Side-chain swaps in a minibinder against a phage protein

The target is a phage protein of the N4 Gp49/phage Sf6 gene 66 family, from Pseudomonadota.

Target sequence: MTNESEIEAEIQATGKTAPRLTPDAIDATIVSEMYHVFPGTTLTICALTLRNGYIVTGESAAASPENFDANIGRKIARDNARNKIWGLEGYLLRERLSQV

Starting binder sequence: GGLSPAARAEAEILLRIYRAFAQSIVEEARSTDSEGRIQNKVNLLEMAVRVMAGEPEAHQIFQDALDAVRRRLAEVRQ

Co-folded model of the target and the binder:
């Protein structure tokens, strides 16, 4: 069960510190977050607005209404939106390095 | 009715979010050949269309996305 923090700690332990994205750098791109539950459903979306105005979204849905938990729904939706930032920032970092 | 400038600005922000969400679902459907994953996106968008029946702009956003994902599903099935 590996997460971003565990991966970063392992990299630091190896002494390999070439430019990399970190969880803190990803979180620093987010300037606001908004949540919306579609009325009468278990569909929750999270919209994270990034520093440059771009919006990433993520969603969650419980299979049945009795399994719906608003806090869990928001957390999943946010994680899914946040995961998209890794791809975007990774592309930008690689693009920036290729142009040096 | 008319909306105040502040309420109109808030509604426009929400529509931008709906457009971003709908677009991400379409892109995800186009990035996979899995009928099951694409069908899940259809189900999601059908729910959004139904919920937004009283909101013409939001309804159109999700209907357009639903049509696009349905076309993608048909492509994968060929």

All structures and effects on binding described here are computer predictions, not measurements.

What happens when L44F puts an aromatic ring on the binder's second helix?

Result: Predicted binding is about the same. Leu44 rests against the target's Leu43 and Glu59, and Phe44 keeps both while also reaching Phe38 and Ile45. There appears to be room for a ring here, but touching more residues brings no clear benefit. The starting sequence remains the best design so far.

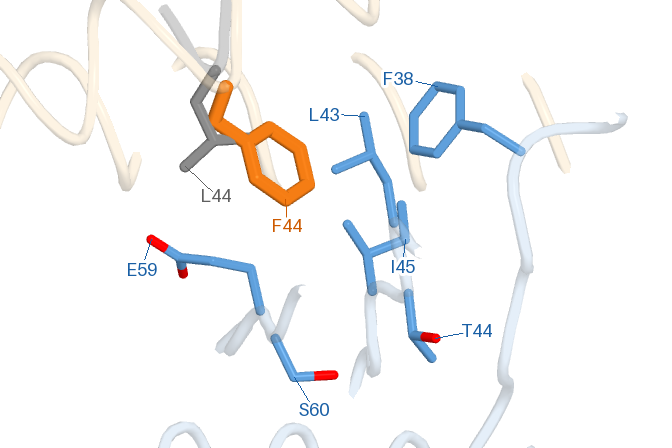
L44F near target Phe38, Leu43, Ile45 and Glu59, with the old side chain in gray, the new one in orange and target residues in blue. Throughout, dashed lines are the polar contacts of just the one model drawn; the text counts only contacts that most of the models share.

How does Y18V, on the first helix, affect the design?

Result: Y18V is predicted to diminish binding. Tyr18 hydrogen-bonds to the target's His36 and lies against both His36 and Phe38, whereas Val18 makes no lasting contact. Valine has no hydroxyl and is probably too short to reach these rings. The swap removes the bond and the packing together, so their shares cannot be separated. Tyr18 stays.

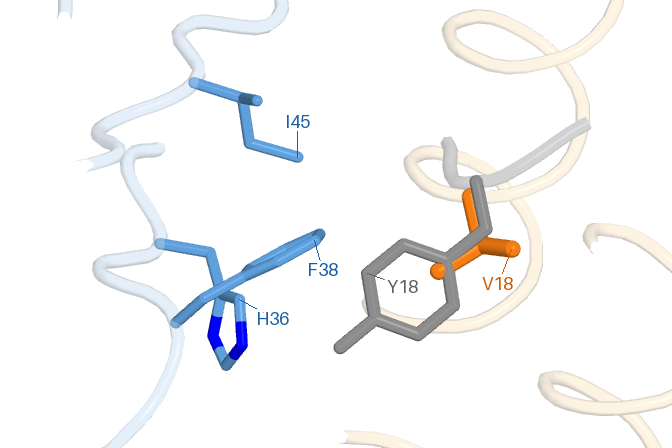
Y18V with target His36, Phe38 and Ile45.

Does it matter if R16K exchanges one positive side chain for another on the first helix?

Result: Predicted binding is essentially unchanged. Arg16 only grazes the target's Gly53 and Ile55, and Lys16 has no consistent partner on the target. There seems to have been little to lose, and the swap is not kept.

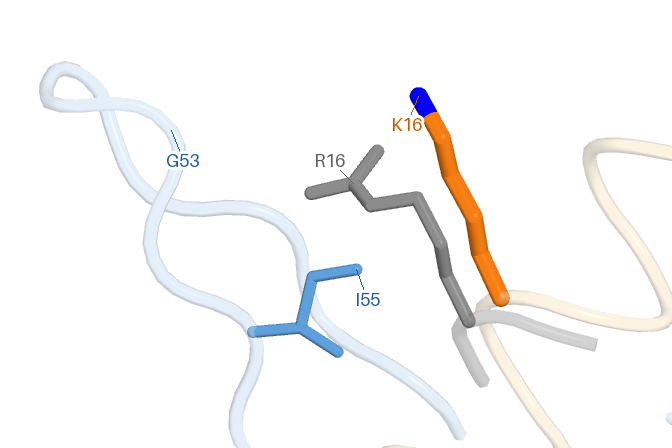
R16K beside target Gly53 and Ile55.

What does the double swap A11R/F21H do to the first helix's fit with the target?

Result: This design is a far poorer predicted binder. Beforehand, Ala11 has no regular contact, while Phe21 sits among the target's Phe38, Ile45, Thr57 and Glu59. Afterwards the binder cannot be placed reliably, so there are no new contacts to read. A smaller, more polar ring may suit that partly hydrophobic patch badly, but the new arginine could also contribute. Both swaps are dropped.

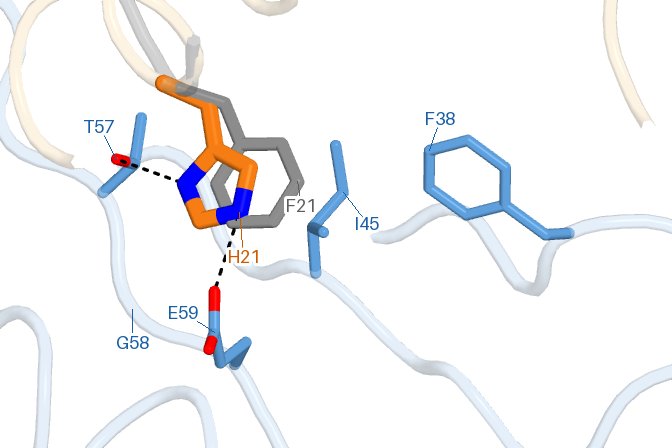
F21H among target Phe38, Ile45, Thr57 and Glu59.

What comes of I25L, which moves the branch point of a side chain on the first helix?

Result: I25L is predicted to boost binding. Ile25 and Leu25 each just brush the target's Glu59, so the contacts do not explain the gain. Leucine generally favors a helix more than the beta-branched isoleucine does, which is one possible reason. This becomes the best design so far, and Leu25 is carried forward.

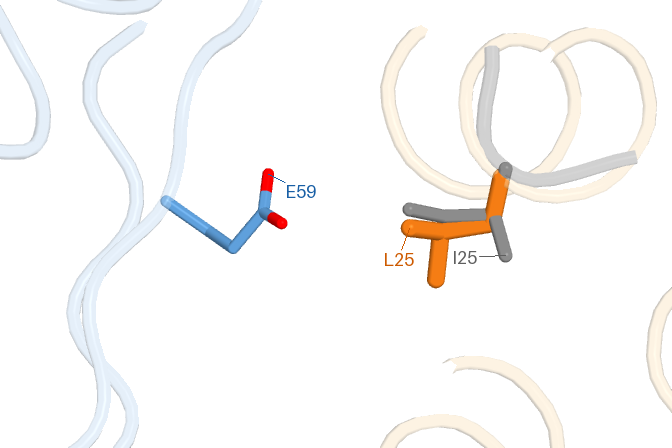
I25L next to target Glu59.

How does the design respond to I17Y, also on the first helix?

Result: Predicted binding is weaker. Ile17 nestles against Met34 and Ala47 on the target's strands, and Tyr17 keeps those neighbors and adds Ile55. Despite the extra contact, a long ring with a polar tip probably fits this hydrophobic spot less well than a compact aliphatic side chain. Ile17 is retained.

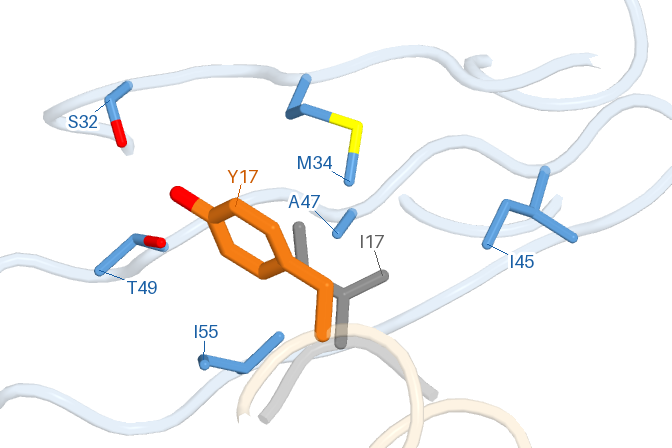
I17Y with target Met34, Ile45, Ala47 and Ile55.

What if M52E places a negative charge on the second helix?

Result: The design is a better predicted binder. Met52 leans on the target's Phe38, while Glu52 only skims it, so the contacts offer no clear explanation. The position may be exposed enough to water that a charged side chain suits it better than a greasy one. M52E joins I25L in the best design so far.

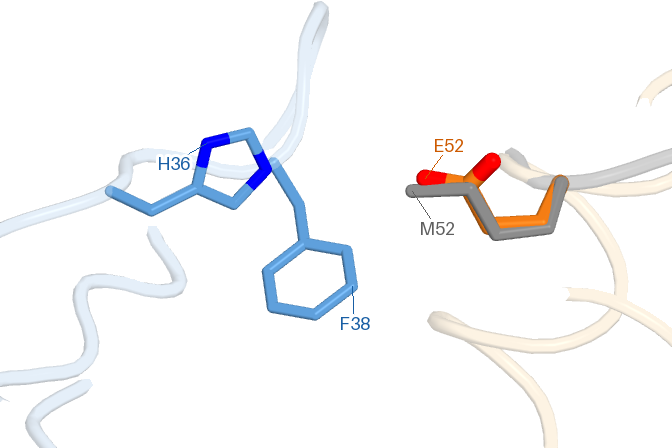
M52E near target His36 and Phe38.

How does E28L/M47I, with one swap on each of the first two helices, compare?

Result: There is no clear change in predicted binding. Glu28 forms a salt bridge with the target's Lys84 but also lies near its negatively charged Glu59, and Leu28 engages neither. Ile47 meets target Thr41 and Leu43, as Met47 does. Elsewhere, binder Lys41 loses its salt bridge to target Glu59, and binder Phe21 loses touch with target Leu43. Relief from repulsion may offset the lost attractions, though neither swap is tested alone. Neither is kept.

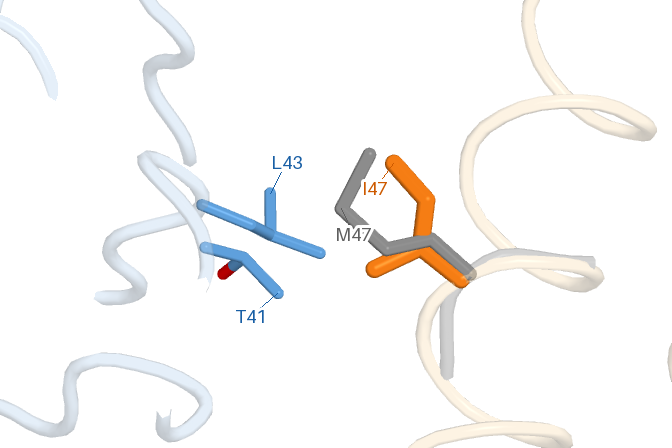
M47I beside target Thr41 and Leu43.

What follows from A20E/V51A, which lengthens a side chain on the first helix and shortens one on the second?

Result: Predicted binding is stronger. Glu20 lies against the target's Ile55, as Ala20 does. Val51 touches Phe38 and Pro39 in a target loop, and Ala51 keeps only Phe38. Binder Leu14 and Glu52 now settle against target Met34 and Phe38, respectively, while binder Lys41 gives up its salt bridge to Glu59 and binder Met47 leaves Thr41. The binder may be seating itself a little differently, but neither swap can be credited alone. Both enter the best design so far.

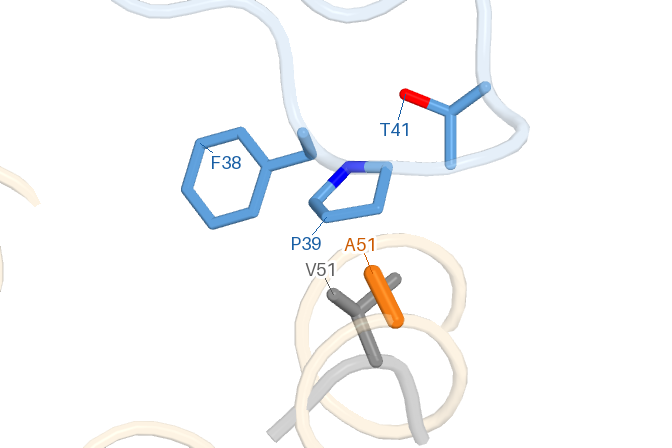
V51A with target Phe38, Pro39 and Thr41.

What is the effect of L14V/L44H, which replaces a leucine on each of the first two helices?

Result: Predicted binding stays about level. Leu14 contacts the target's Met34 and His36, and Val14 holds on to neither. Leu44 here meets only target Glu59, whereas His44 hydrogen-bonds to it and also touches Leu43 and Ala61. Binder Lys41 regains its salt bridge, and binder Met47 reaches target Thr41 and Ala61. Gains on the second helix may cancel losses on the first. The pair is not carried forward.

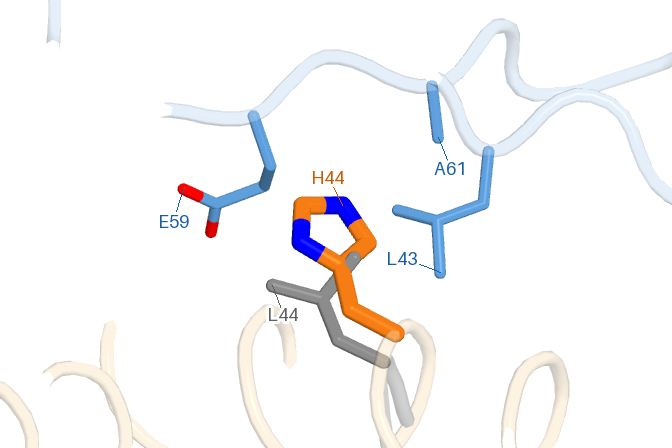
L44H near target Leu43, Glu59 and Ala61.

What happens when F21M trades a ring on the first helix for a flexible hydrophobic chain?

Result: F21M makes a poorer predicted binder. Met21 touches the same target residues as Phe21: Phe38, Leu43, Ile45, Thr57 and Glu59. Around it, binder Ser24 moves its hydrogen bond from target Thr57 to Lys84, and binder Leu14 and Tyr18 lose contact with Met34 and Ile45, respectively. A flat, rigid ring probably fills this site more snugly and helps hold its neighbors in place. Phe21 stays.

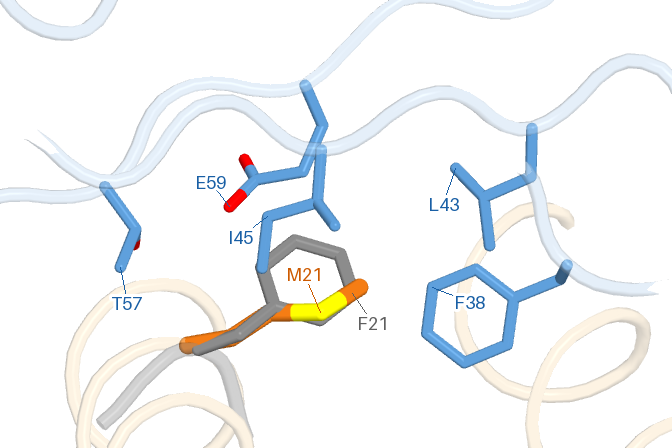
F21M among target Phe38, Leu43, Ile45, Thr57 and Glu59.

How does F21T, with a small polar side chain at the same position, fare?

Result: The swap is predicted to diminish binding. Of the target residues around Phe21, Thr21 retains only Glu59. Binder Ser24 again switches to target Lys84, binder Leu14 leaves Met34, and binder Glu20 leaves Ile55. Threonine seems too small to cover the hydrophobic patch, and new contacts from binder Leu25 and Met47 do not make up the difference. The swap is set aside.

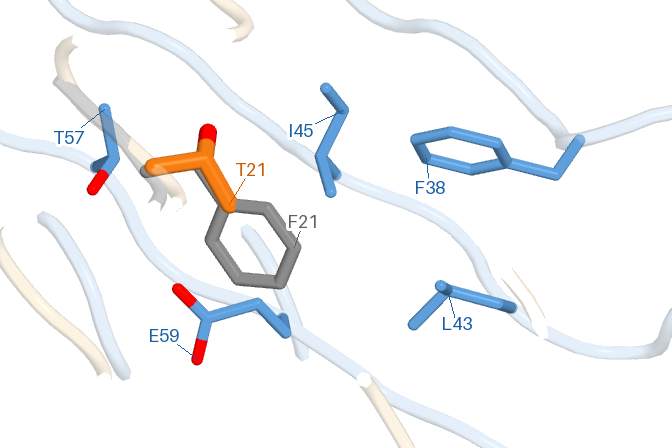
F21T with target Phe38, Leu43, Ile45, Thr57 and Glu59.

What about F21Q, which puts an amide there?

Result: Predicted binding is much weaker than for the best design so far. Gln21 reaches the target's Ile45 and Thr57 but loses Phe38, Leu43 and Glu59. Binder Leu14, Glu20 and Ser24 change contacts as they do with threonine. Glutamine is close to methionine in size, so the larger penalty may reflect the cost of taking an amide out of water and pressing it against a hydrophobic surface. Phe21 is retained.

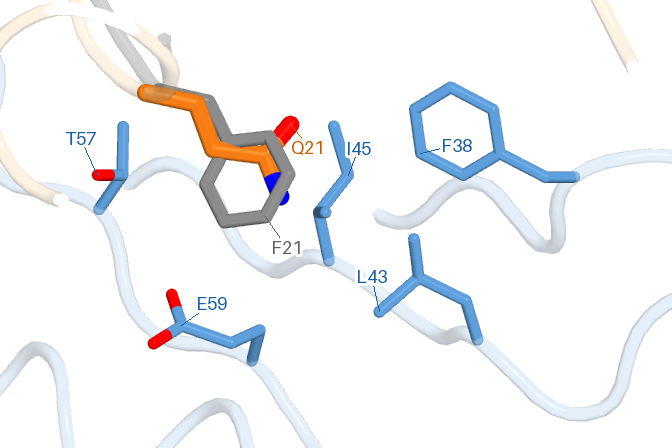
F21Q surrounded by target Phe38, Leu43, Ile45, Thr57 and Glu59.

What does I17G, a swap to glycine on the first helix, do?

Result: The design is a much poorer predicted binder. Ile17 fits against the target's Met34 and Ala47, while Gly17 makes only glancing contact with Met34 and Thr57. Removing the side chain probably leaves a gap over the target's strands, and glycine may also loosen the helix. Ile17 stays.

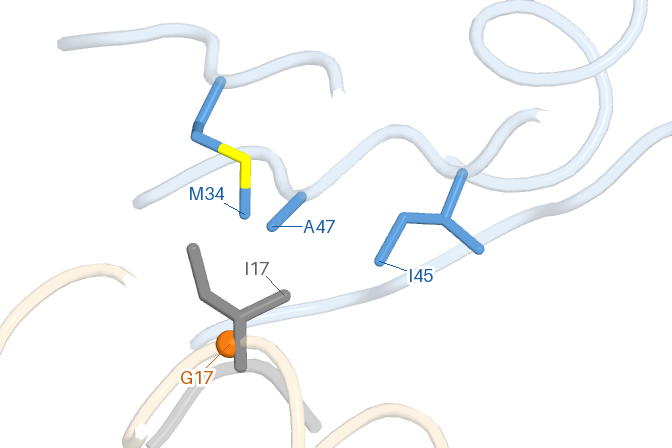
I17G near target Met34, Ile45 and Ala47.

How does R16K behave now that the binder carries Glu20 one helical turn away?

Result: Once again, predicted binding hardly changes. Arg16 now rests on the target's Ile55, and Lys16 does likewise. Both have a long hydrocarbon stem ending in a positive charge, which may be why they are interchangeable here. The best design so far keeps Arg16.

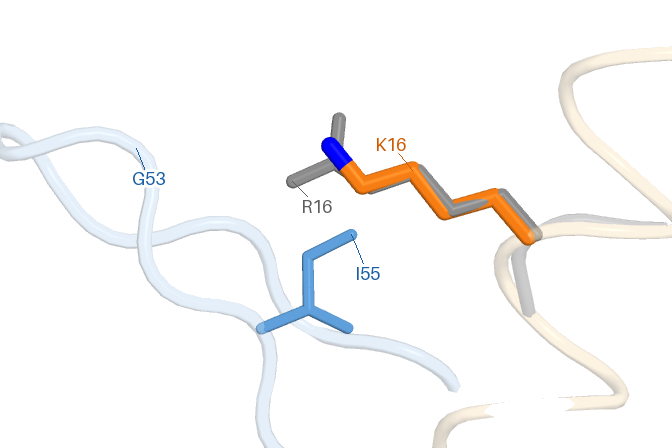
R16K with target Gly53 and Ile55.

What is the outcome when A48V adds two methyl groups on the second helix?

Result: A48V is predicted to diminish binding. Both Ala48 and Val48 sit against the target's Phe38, but the surrounding contacts shift. Binder Ala51 loses Phe38, binder Phe21 loses Leu43 and binder Leu14 loses Met34, while binder Ile13, Leu44 and Met47 pick up contacts. The added bulk may nudge the binder away from its preferred seat, and valine is also less suited to a helix. Ala48 is kept.

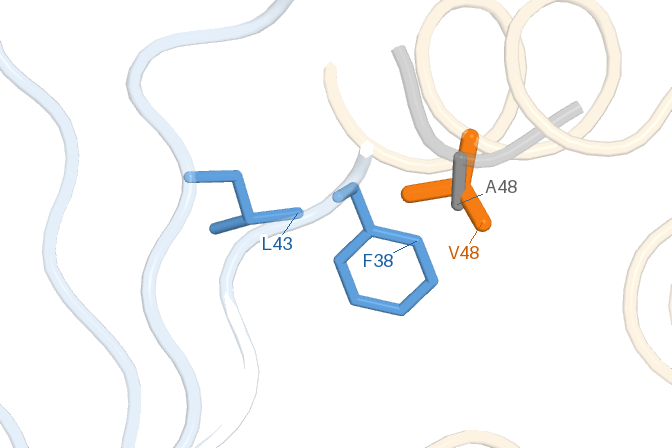
A48V beside target Phe38 and Leu43.

The best design overall carries A20E/I25L/V51A/M52E. It is a far better predicted binder than the starting sequence, and its interface is modelled with confidence.

Final binder sequence: GGLSPAARAEAEILLRIYREFAQSLVEEARSTDSEGRIQNKVNLLEMAVRAEAGEPEAHQIFQDALDAVRRRLAEVRQ

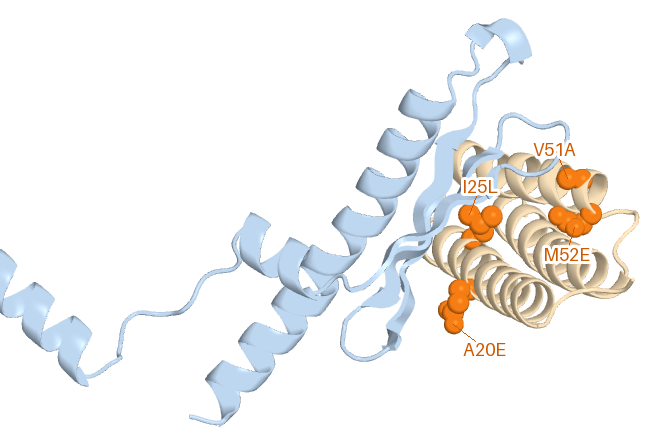
The whole final complex, with the target in pale blue, the binder in pale orange and the side chains that differ from the start as orange spheres.

Against this target, the predictions favor a first helix that covers the hydrophobic face of the strands and the neighboring loop residue Phe38. Binder positions 17, 18 and 21 carry that interface. Position 17 does best with a compact hydrophobic side chain, isoleucine, against target Met34 and Ala47. Position 18 favors tyrosine, which can both lie against target His36 and hydrogen-bond to it. Position 21 favors phenylalanine, spanning target Phe38, Leu43, Ile45, Thr57 and Glu59. On the second helix, position 48 does better with alanine than with valine opposite target Phe38.

The predictions also favor binder Leu25, Glu52 and the pairing of Glu20 with Ala51, though the contacts give no simple reason. Binder position 16 accepts either arginine or lysine, and position 44 accepts leucine or phenylalanine. The changes to avoid are glycine or a bulky ring at 17, a short side chain at 18, a polar or flexible one at 21, and extra bulk at 48. Touching more target residues does not by itself bring stronger predicted binding, and a close fit at the central positions appears to matter more.